Biochemist: The target is a Clp ATPase C-terminal domain-containing protein from Pentapetalae: MNRIDEYIVFQPLDLKAISKIVEFQMGRVKKMLEQKKMNLEYTKEALDLLAQLGFDPNNGARPVKRVIQEIVKKEISLKLLKGEFAEEDTILLDVDQTNNKLVIKKLEIDNAQVEEMVA

The starting nanobody, numbered sequentially, is: EVQLVESGGGLVEAGGSLRLSCVASGLSISDYAMAWFRQVPGQEREFVSHISLFSGNTYYADSVKGRFTISRDNAKNAMYLQMNELKPDDTAVYYCAANERGIFIRLRLRDADFWGQGTQVTVSS

The predicted pose of the binder on its target:
Amino acid sequence: MNRIDEYIVFQPLDLKAISKIVEFQMGRVKKMLEQKKMNLEYTKEALDLLAQLGFDPNNGARPVKRVIQEIVKKEISLKLLKGEFAEEDTILLDVDQTNNKLVIKKLEIDNAQVEEMVA
Amino acid sequence: EVQLVESGGGLVEAGGSLRLSCVASGLSISDYAMAWFRQVPGQEREFVSHISLFSGNTYYADSVKGRFTISRDNAKNAMYLQMNELKPDDTAVYYCAANERGIFIRLRLRDADFWGQGTQVTVSS
Repeated sequence: MNRIDEYIVFQPLDLKAISKIVEFQMGRVKKMLEQKKMNLEYTKEALDLLAQLGFDPNNGARPVKRVIQEIVKKEISLKLLKGEFAEEDTILLDVDQTNNKLVIKKLEIDNAQVEEMVA
Repeated sequence: EVQLVESGGGLVEAGGSLRLSCVASGLSISDYAMAWFRQVPGQEREFVSHISLFSGNTYYADSVKGRFTISRDNAKNAMYLQMNELKPDDTAVYYCAANERGIFIRLRLRDADFWGQGTQVTVSS
């Protein structure tokens, strides 16, 4: 074994490894919002999209932090300024799969009675 | 084959306690959001409690807040519902559910990818 193989261990990993880094960074965003009395939730699809957007095998996890800053934190801050969220709201990050875009909206947690078939 | 199997139901007097278990096979609950729903004959299934996958936040229907506690044990591949201060209105078939998205949005029945067979809880006065 030569030193090149050991050096390679420090390189960015595949999308699964990047996804764990995304989860960690989103936990930090969640804590930030909790200080403002808000909750954060996200779907698997949203985390997967953020991992795809932040994937760069040559630059490690740095693109992930930038993607979260630019796409998540900035957009949430803009919506807060516009009054789209209030204290005790839960912010949901989801994906519009038709356009493959991150969607930031208010989570509606209602126990609505619906006549939908479970199947 | 994925299976969710509820247990722990039974007959209990009002004011009593029960602990429901949902044991999964064919999937790892550490990859899913997990929920409890209940159904009274002649009515639609209704949300009881949910624990989201990524944030770990817990959610409860207003009718059970302060009395019920949802939890998960990834090592046992199981989810639990501790039910205290049971009332006759809590009588129902209780179902566990799982989804791949990591959260039950609007707590709709369509949000579940997998359902258990249910366990009967009967609370007598």

Structural biologist: All structures and binding effects here are model predictions, not experimental findings.

Biochemist: With Y59N/R110H, does the binder become less sticky?

Structural biologist: Yes, it is predicted to be less sticky. Binder Tyr59 hydrogen-bonds to target Glu41 and rests against it and Ile109, whereas the shorter Asn only grazes Ile109. Binder position 110 makes no lasting contact either way, so losing the tyrosine is the likelier cause.

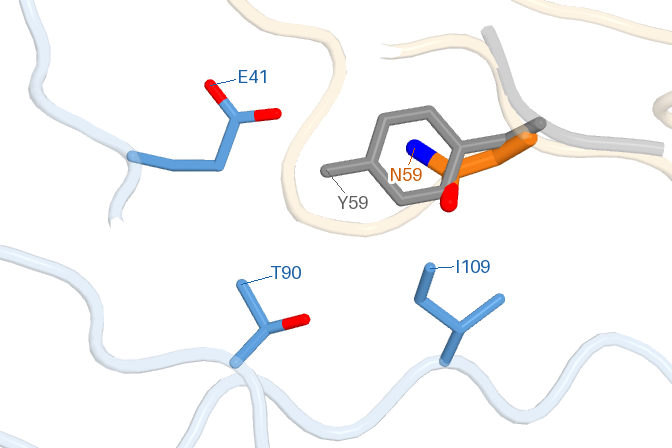
Y59N is shown with the old side chain gray, the new one orange, and target Glu41, Thr90 and Ile109 blue. Only one of the repeated predictions is pictured each time, with dashes for its possible hydrogen bonds; the description keeps to bonds found in a majority of the models.

Biochemist: True or false: F54L/S55Y/I105V would favor binding.

Structural biologist: False; predicted binding is far worse. Binder Phe54 nestles among target Glu23, Tyr42, Thr43, Lys44 and Leu47, and Leu retains only Tyr42. Binder Tyr55 makes new contacts but gives up serine's hydrogen bond to target Glu41, while Val105 still meets target Leu92. Either loss could matter.

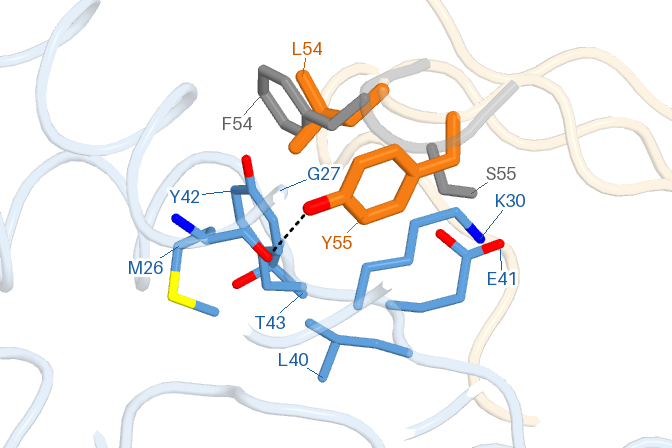
S55Y and F54L are shown near target Met26, Lys30, Glu41 and Tyr42.

Biochemist: If the current lead acquires A33S/R106P, which way would binding move?

Structural biologist: Downward, the prediction says. Binder position 33 has no steady contact before or after, and Pro106 exchanges a glancing touch on target Asp110 for packing against Glu108. These contacts don't explain the drop.

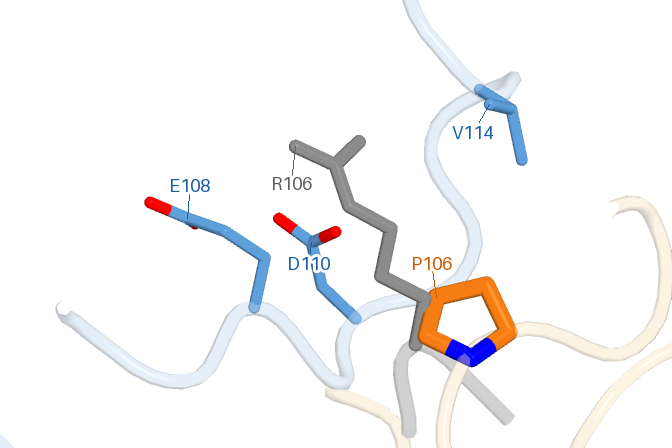
R106P is shown beside target Glu108, Asp110 and Val114.

Biochemist: Give me a call on S52T/N57R: keep, cut, or indifferent?

Structural biologist: Indifferent; modelled binding is about flat, so the starting design remains the current lead. Binder Thr52 preserves the hydroxyl and its bond to target Glu41, while Arg57 bonds to target Asn39 instead of Glu41, perhaps an even trade.

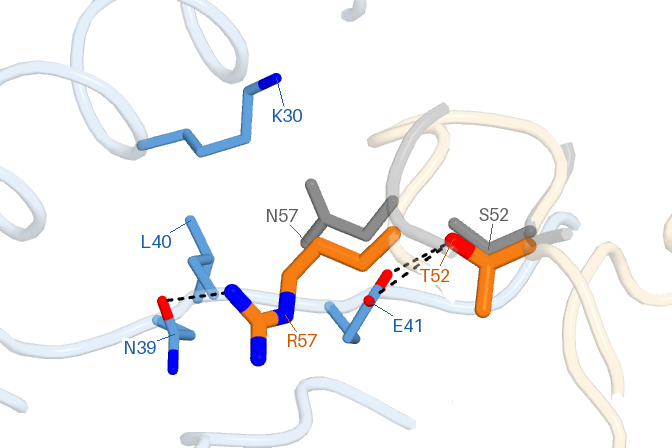
N57R and S52T appear with target Lys30, Asn39, Leu40 and Glu41.

Biochemist: True or false: with R101G/R110G, the binder no longer binds as well as the current lead.

Structural biologist: True, it is expected to bind less well. Binder Gly101 keeps the backbone hydrogen bond to target Lys44 but loses arginine's salt bridges to Glu45 and Asp94. That side chain probably matters more than binder Arg110, which has no stable partner.

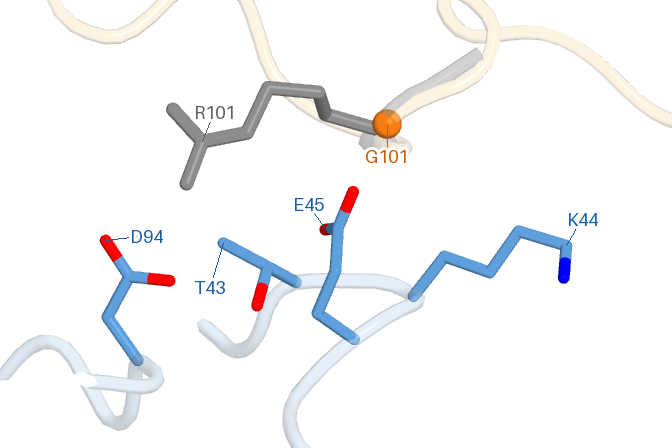
R101G is shown with target Thr43, Lys44, Glu45 and Asp94.

Biochemist: What's the verdict on I105F/R106N?

Structural biologist: Unfavorable, with weaker predicted binding. Binder Phe105 reaches target Thr43 as well as Leu92, while Asn106 brushes target Glu108 in place of Asp110. The contacts give no clear reason, but extra packing evidently guarantees nothing.

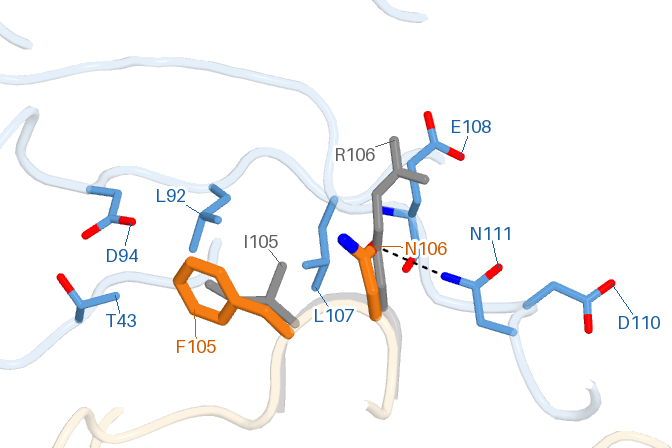
I105F and R106N appear near target Thr43, Leu92, Glu108 and Asp110.

Biochemist: Is the F54Y/L107P mutant less sticky?

Structural biologist: No, it is predicted to be stickier, and becomes the current lead. Binder Tyr54 keeps most of the old ring's neighbors, while Pro107 drops leucine's contacts with target Ile109 and Asp110. The binder repositions, and its Ser55 gains a hydrogen bond to the backbone of target Leu40. The new seating may help, though neither edit can be credited alone.

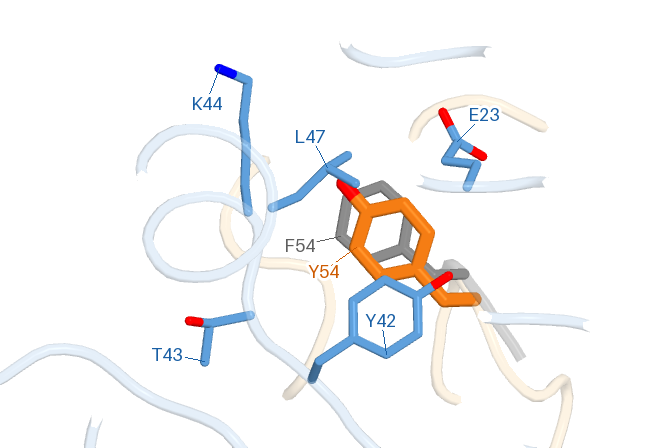
F54Y is shown among target Glu23, Tyr42, Thr43, Lys44 and Leu47.

Biochemist: True or false: relative to the current lead, Y54F/Y59W/R101F would favor binding.

Structural biologist: False; computed binding falls sharply. Binder Phe101 cannot form arginine's salt bridges to target Glu45 and Asp94, a plausible cost. Binder Trp59 still bonds to target Glu41, but the pose moves, Phe54 lacks the contact with target Glu23, and Ser55 loses its bond to target Leu40. The blame may be shared.

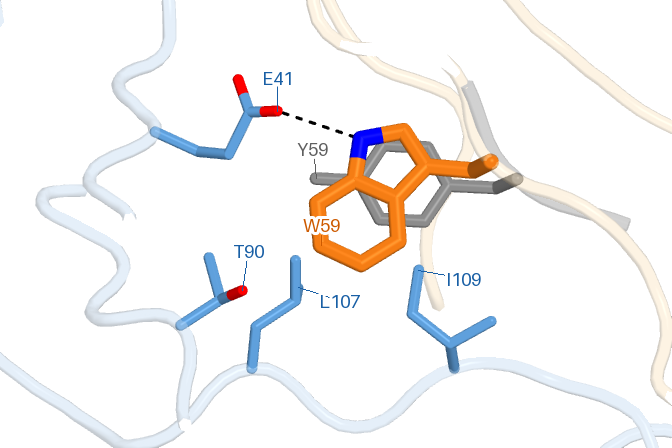
Y59W appears with target Glu41, Thr90, Leu107 and Ile109.

Biochemist: Suppose the current lead acquires S55T/I103V. Where does binding go?

Structural biologist: Upward in the prediction, so both edits carry forward. Binder Thr55 keeps the hydrogen bond to target Glu41 and now packs against Glu41 and Tyr42 as well as Lys30, plausibly helped by its extra methyl. Binder Val103 still touches target Glu41. As the pose adjusts, binder Asn57 takes over the bond to target Leu40's backbone and adds one to Lys30.

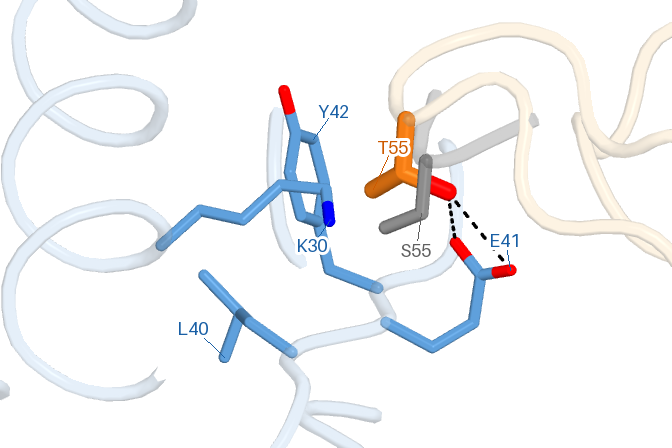
S55T is shown beside target Lys30, Leu40, Glu41 and Tyr42.

Biochemist: Keep, cut, or indifferent on T55K/I105W?

Structural biologist: Cut; predicted binding is much worse. Binder Lys55 loses the hydrogen bond to target Glu41 and brings positive charge beside Lys30. Binder Trp105 spreads from target Leu92 onto Thr43, Asp94 and Leu107, but the binder shifts, and its Asn57 and Asp62 lose hydrogen bonds. The broader packing apparently fails to compensate.

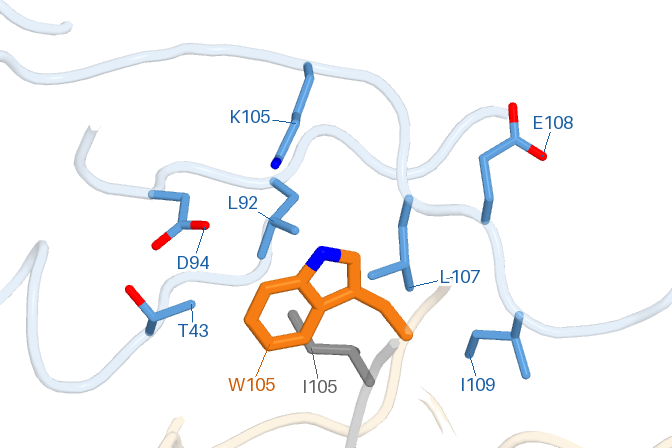
I105W appears among target Thr43, Leu92, Asp94 and Leu107.

Biochemist: True or false: the N57D/V103K mutant no longer binds as well as the current lead.

Structural biologist: True, it is predicted to bind far less well. In the current lead, binder Asn57 bonds to target Lys30 and Leu40, and Val103 lies against target Glu41. The mutant yields no reliable arrangement, so any disruption by the new charges is conjecture.

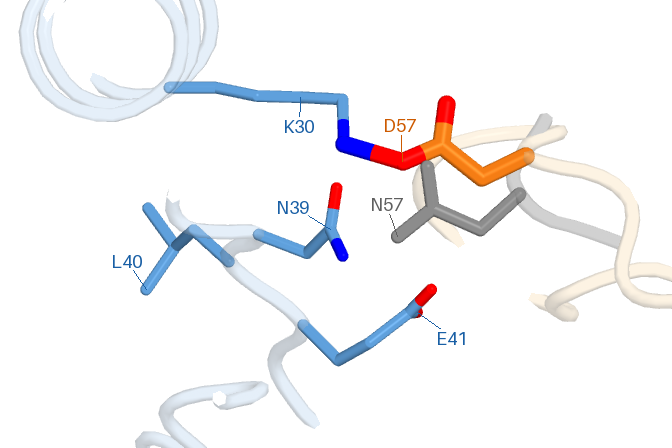
N57D is shown with target Lys30, Asn39, Leu40 and Glu41.

Biochemist: What's the verdict on T55N/Y59E?

Structural biologist: Very unfavorable, with much weaker modelled binding. Both binder positions lose their hydrogen bonds to target Glu41, with Asn55 turning to the target's Leu40 backbone and Glu59 to its Thr90. Replacing a donor with a negative charge near that glutamate probably adds to the cost.

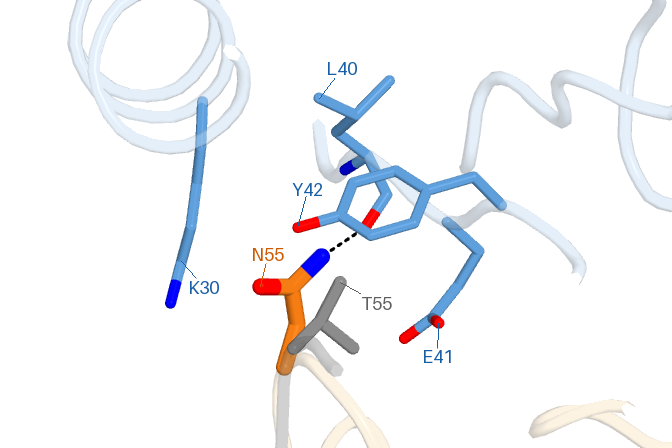
T55N appears beside target Lys30, Leu40, Glu41 and Tyr42.

Biochemist: Does Y54V/T55S make the binder less sticky?

Structural biologist: Yes, far less sticky in the prediction. Binder Val54 holds target Tyr42 and Leu47 but no longer reaches Glu23 or Lys44. Binder Ser55 retains its bond to target Glu41 with less packing, and the shifted binder loses hydrogen bonds from its Asn57 and Asp62. Serine serves in earlier leads, so I suspect the missing ring most.

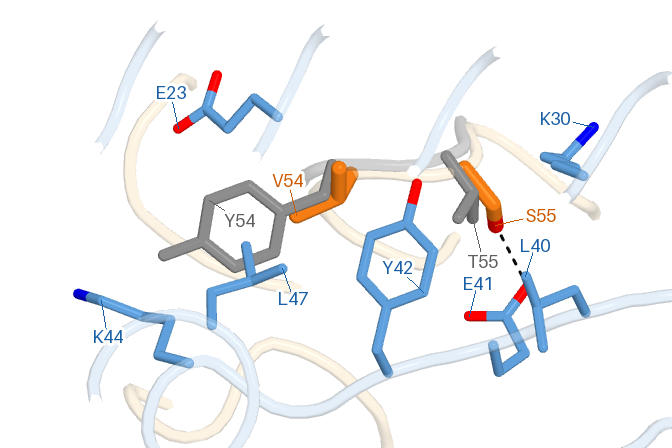
Y54V and T55S are shown with target Glu23, Glu41, Tyr42, Lys44 and Leu47.

Biochemist: True or false: Y54F/I105Y/R106T would favor binding.

Structural biologist: True; predicted binding improves, making this the current lead. Binder Phe54 keeps the same neighbors. Binder Tyr105 lies against target Thr43 and Leu92 and hydrogen-bonds to Asp94, which the earlier Phe side chain cannot do. Binder Thr106 goes beyond arginine's packing against target Asp110, bonding to that residue's backbone and pairing backbones with Glu108. The pose changes too, bringing binder framework residues Glu46 and Phe47 onto the target while its Asn57 and Asp62 give up earlier bonds. No single edit can claim the gain.

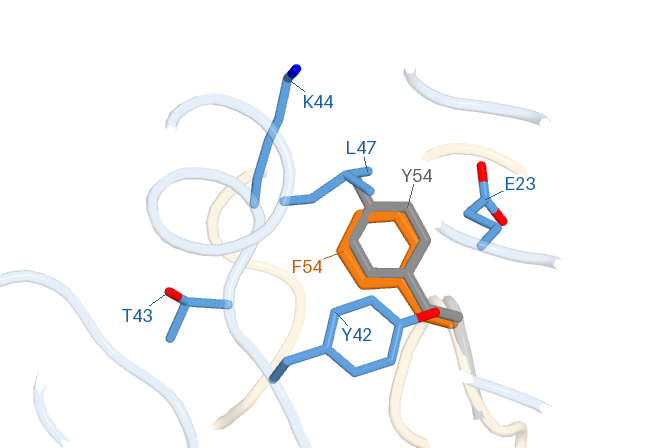
Y54F appears among target Glu23, Tyr42, Thr43, Lys44 and Leu47.

Biochemist: If the current lead acquires T55K/R101E, which way would binding move?

Structural biologist: Downward, by prediction, so neither edit stays. Binder Lys55 again forfeits the hydrogen bond to target Glu41. Binder Glu101 keeps the backbone bond to target Lys44 but sits close to Glu45, where like charges probably repel.

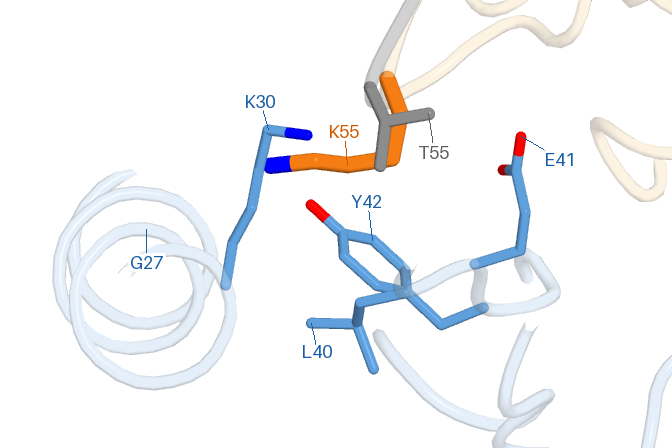
T55K is shown near target Lys30, Leu40, Glu41 and Tyr42.

Biochemist: Which design is best overall?

Structural biologist: The one carrying S55T/I103V/I105Y/R106T/L107P, with Phe54 restored. It is predicted to bind far better than the start, with a confidently modelled interface: EVQLVESGGGLVEAGGSLRLSCVASGLSISDYAMAWFRQVPGQEREFVSHISLFTGNTYYADSVKGRFTISRDNAKNAMYLQMNELKPDDTAVYYCAANERGVFYTPRLRDADFWGQGTQVTVSS

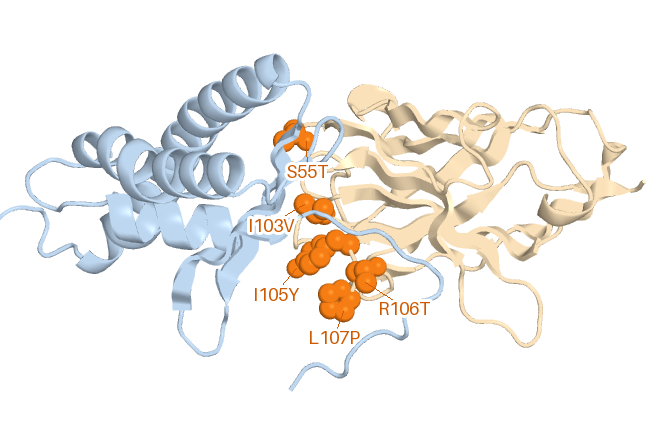
The whole complex shows the target pale blue, the binder pale orange, and side chains differing from the start as orange spheres.

Biochemist: So what does this target want from a binder?

Structural biologist: The predictions favor neutral hydrogen-bond donors around target Glu41, supplied by binder Ser52, Thr55, Asn57 and Tyr59 in CDR2. They also favor Phe or Tyr at binder position 54, spanning target Glu23, Tyr42, Lys44 and Leu47. In CDR3, they favor Arg101 near the target's acidic Glu45, although its early salt bridges are absent from the final model. Binder Tyr105 combines packing against target Leu92 with a bond to Asp94, and binder Thr106 engages the target backbone at Glu108 and Asp110.

On the binder, they argue against losing the ring at 54, losing the small hydroxyl-bearing side chain at 55, replacing Tyr59 or Arg101, charging 57 and 103 together, or relying on bulk alone at 105. Every mutant combines edits, so these preferences for individual positions remain inferences.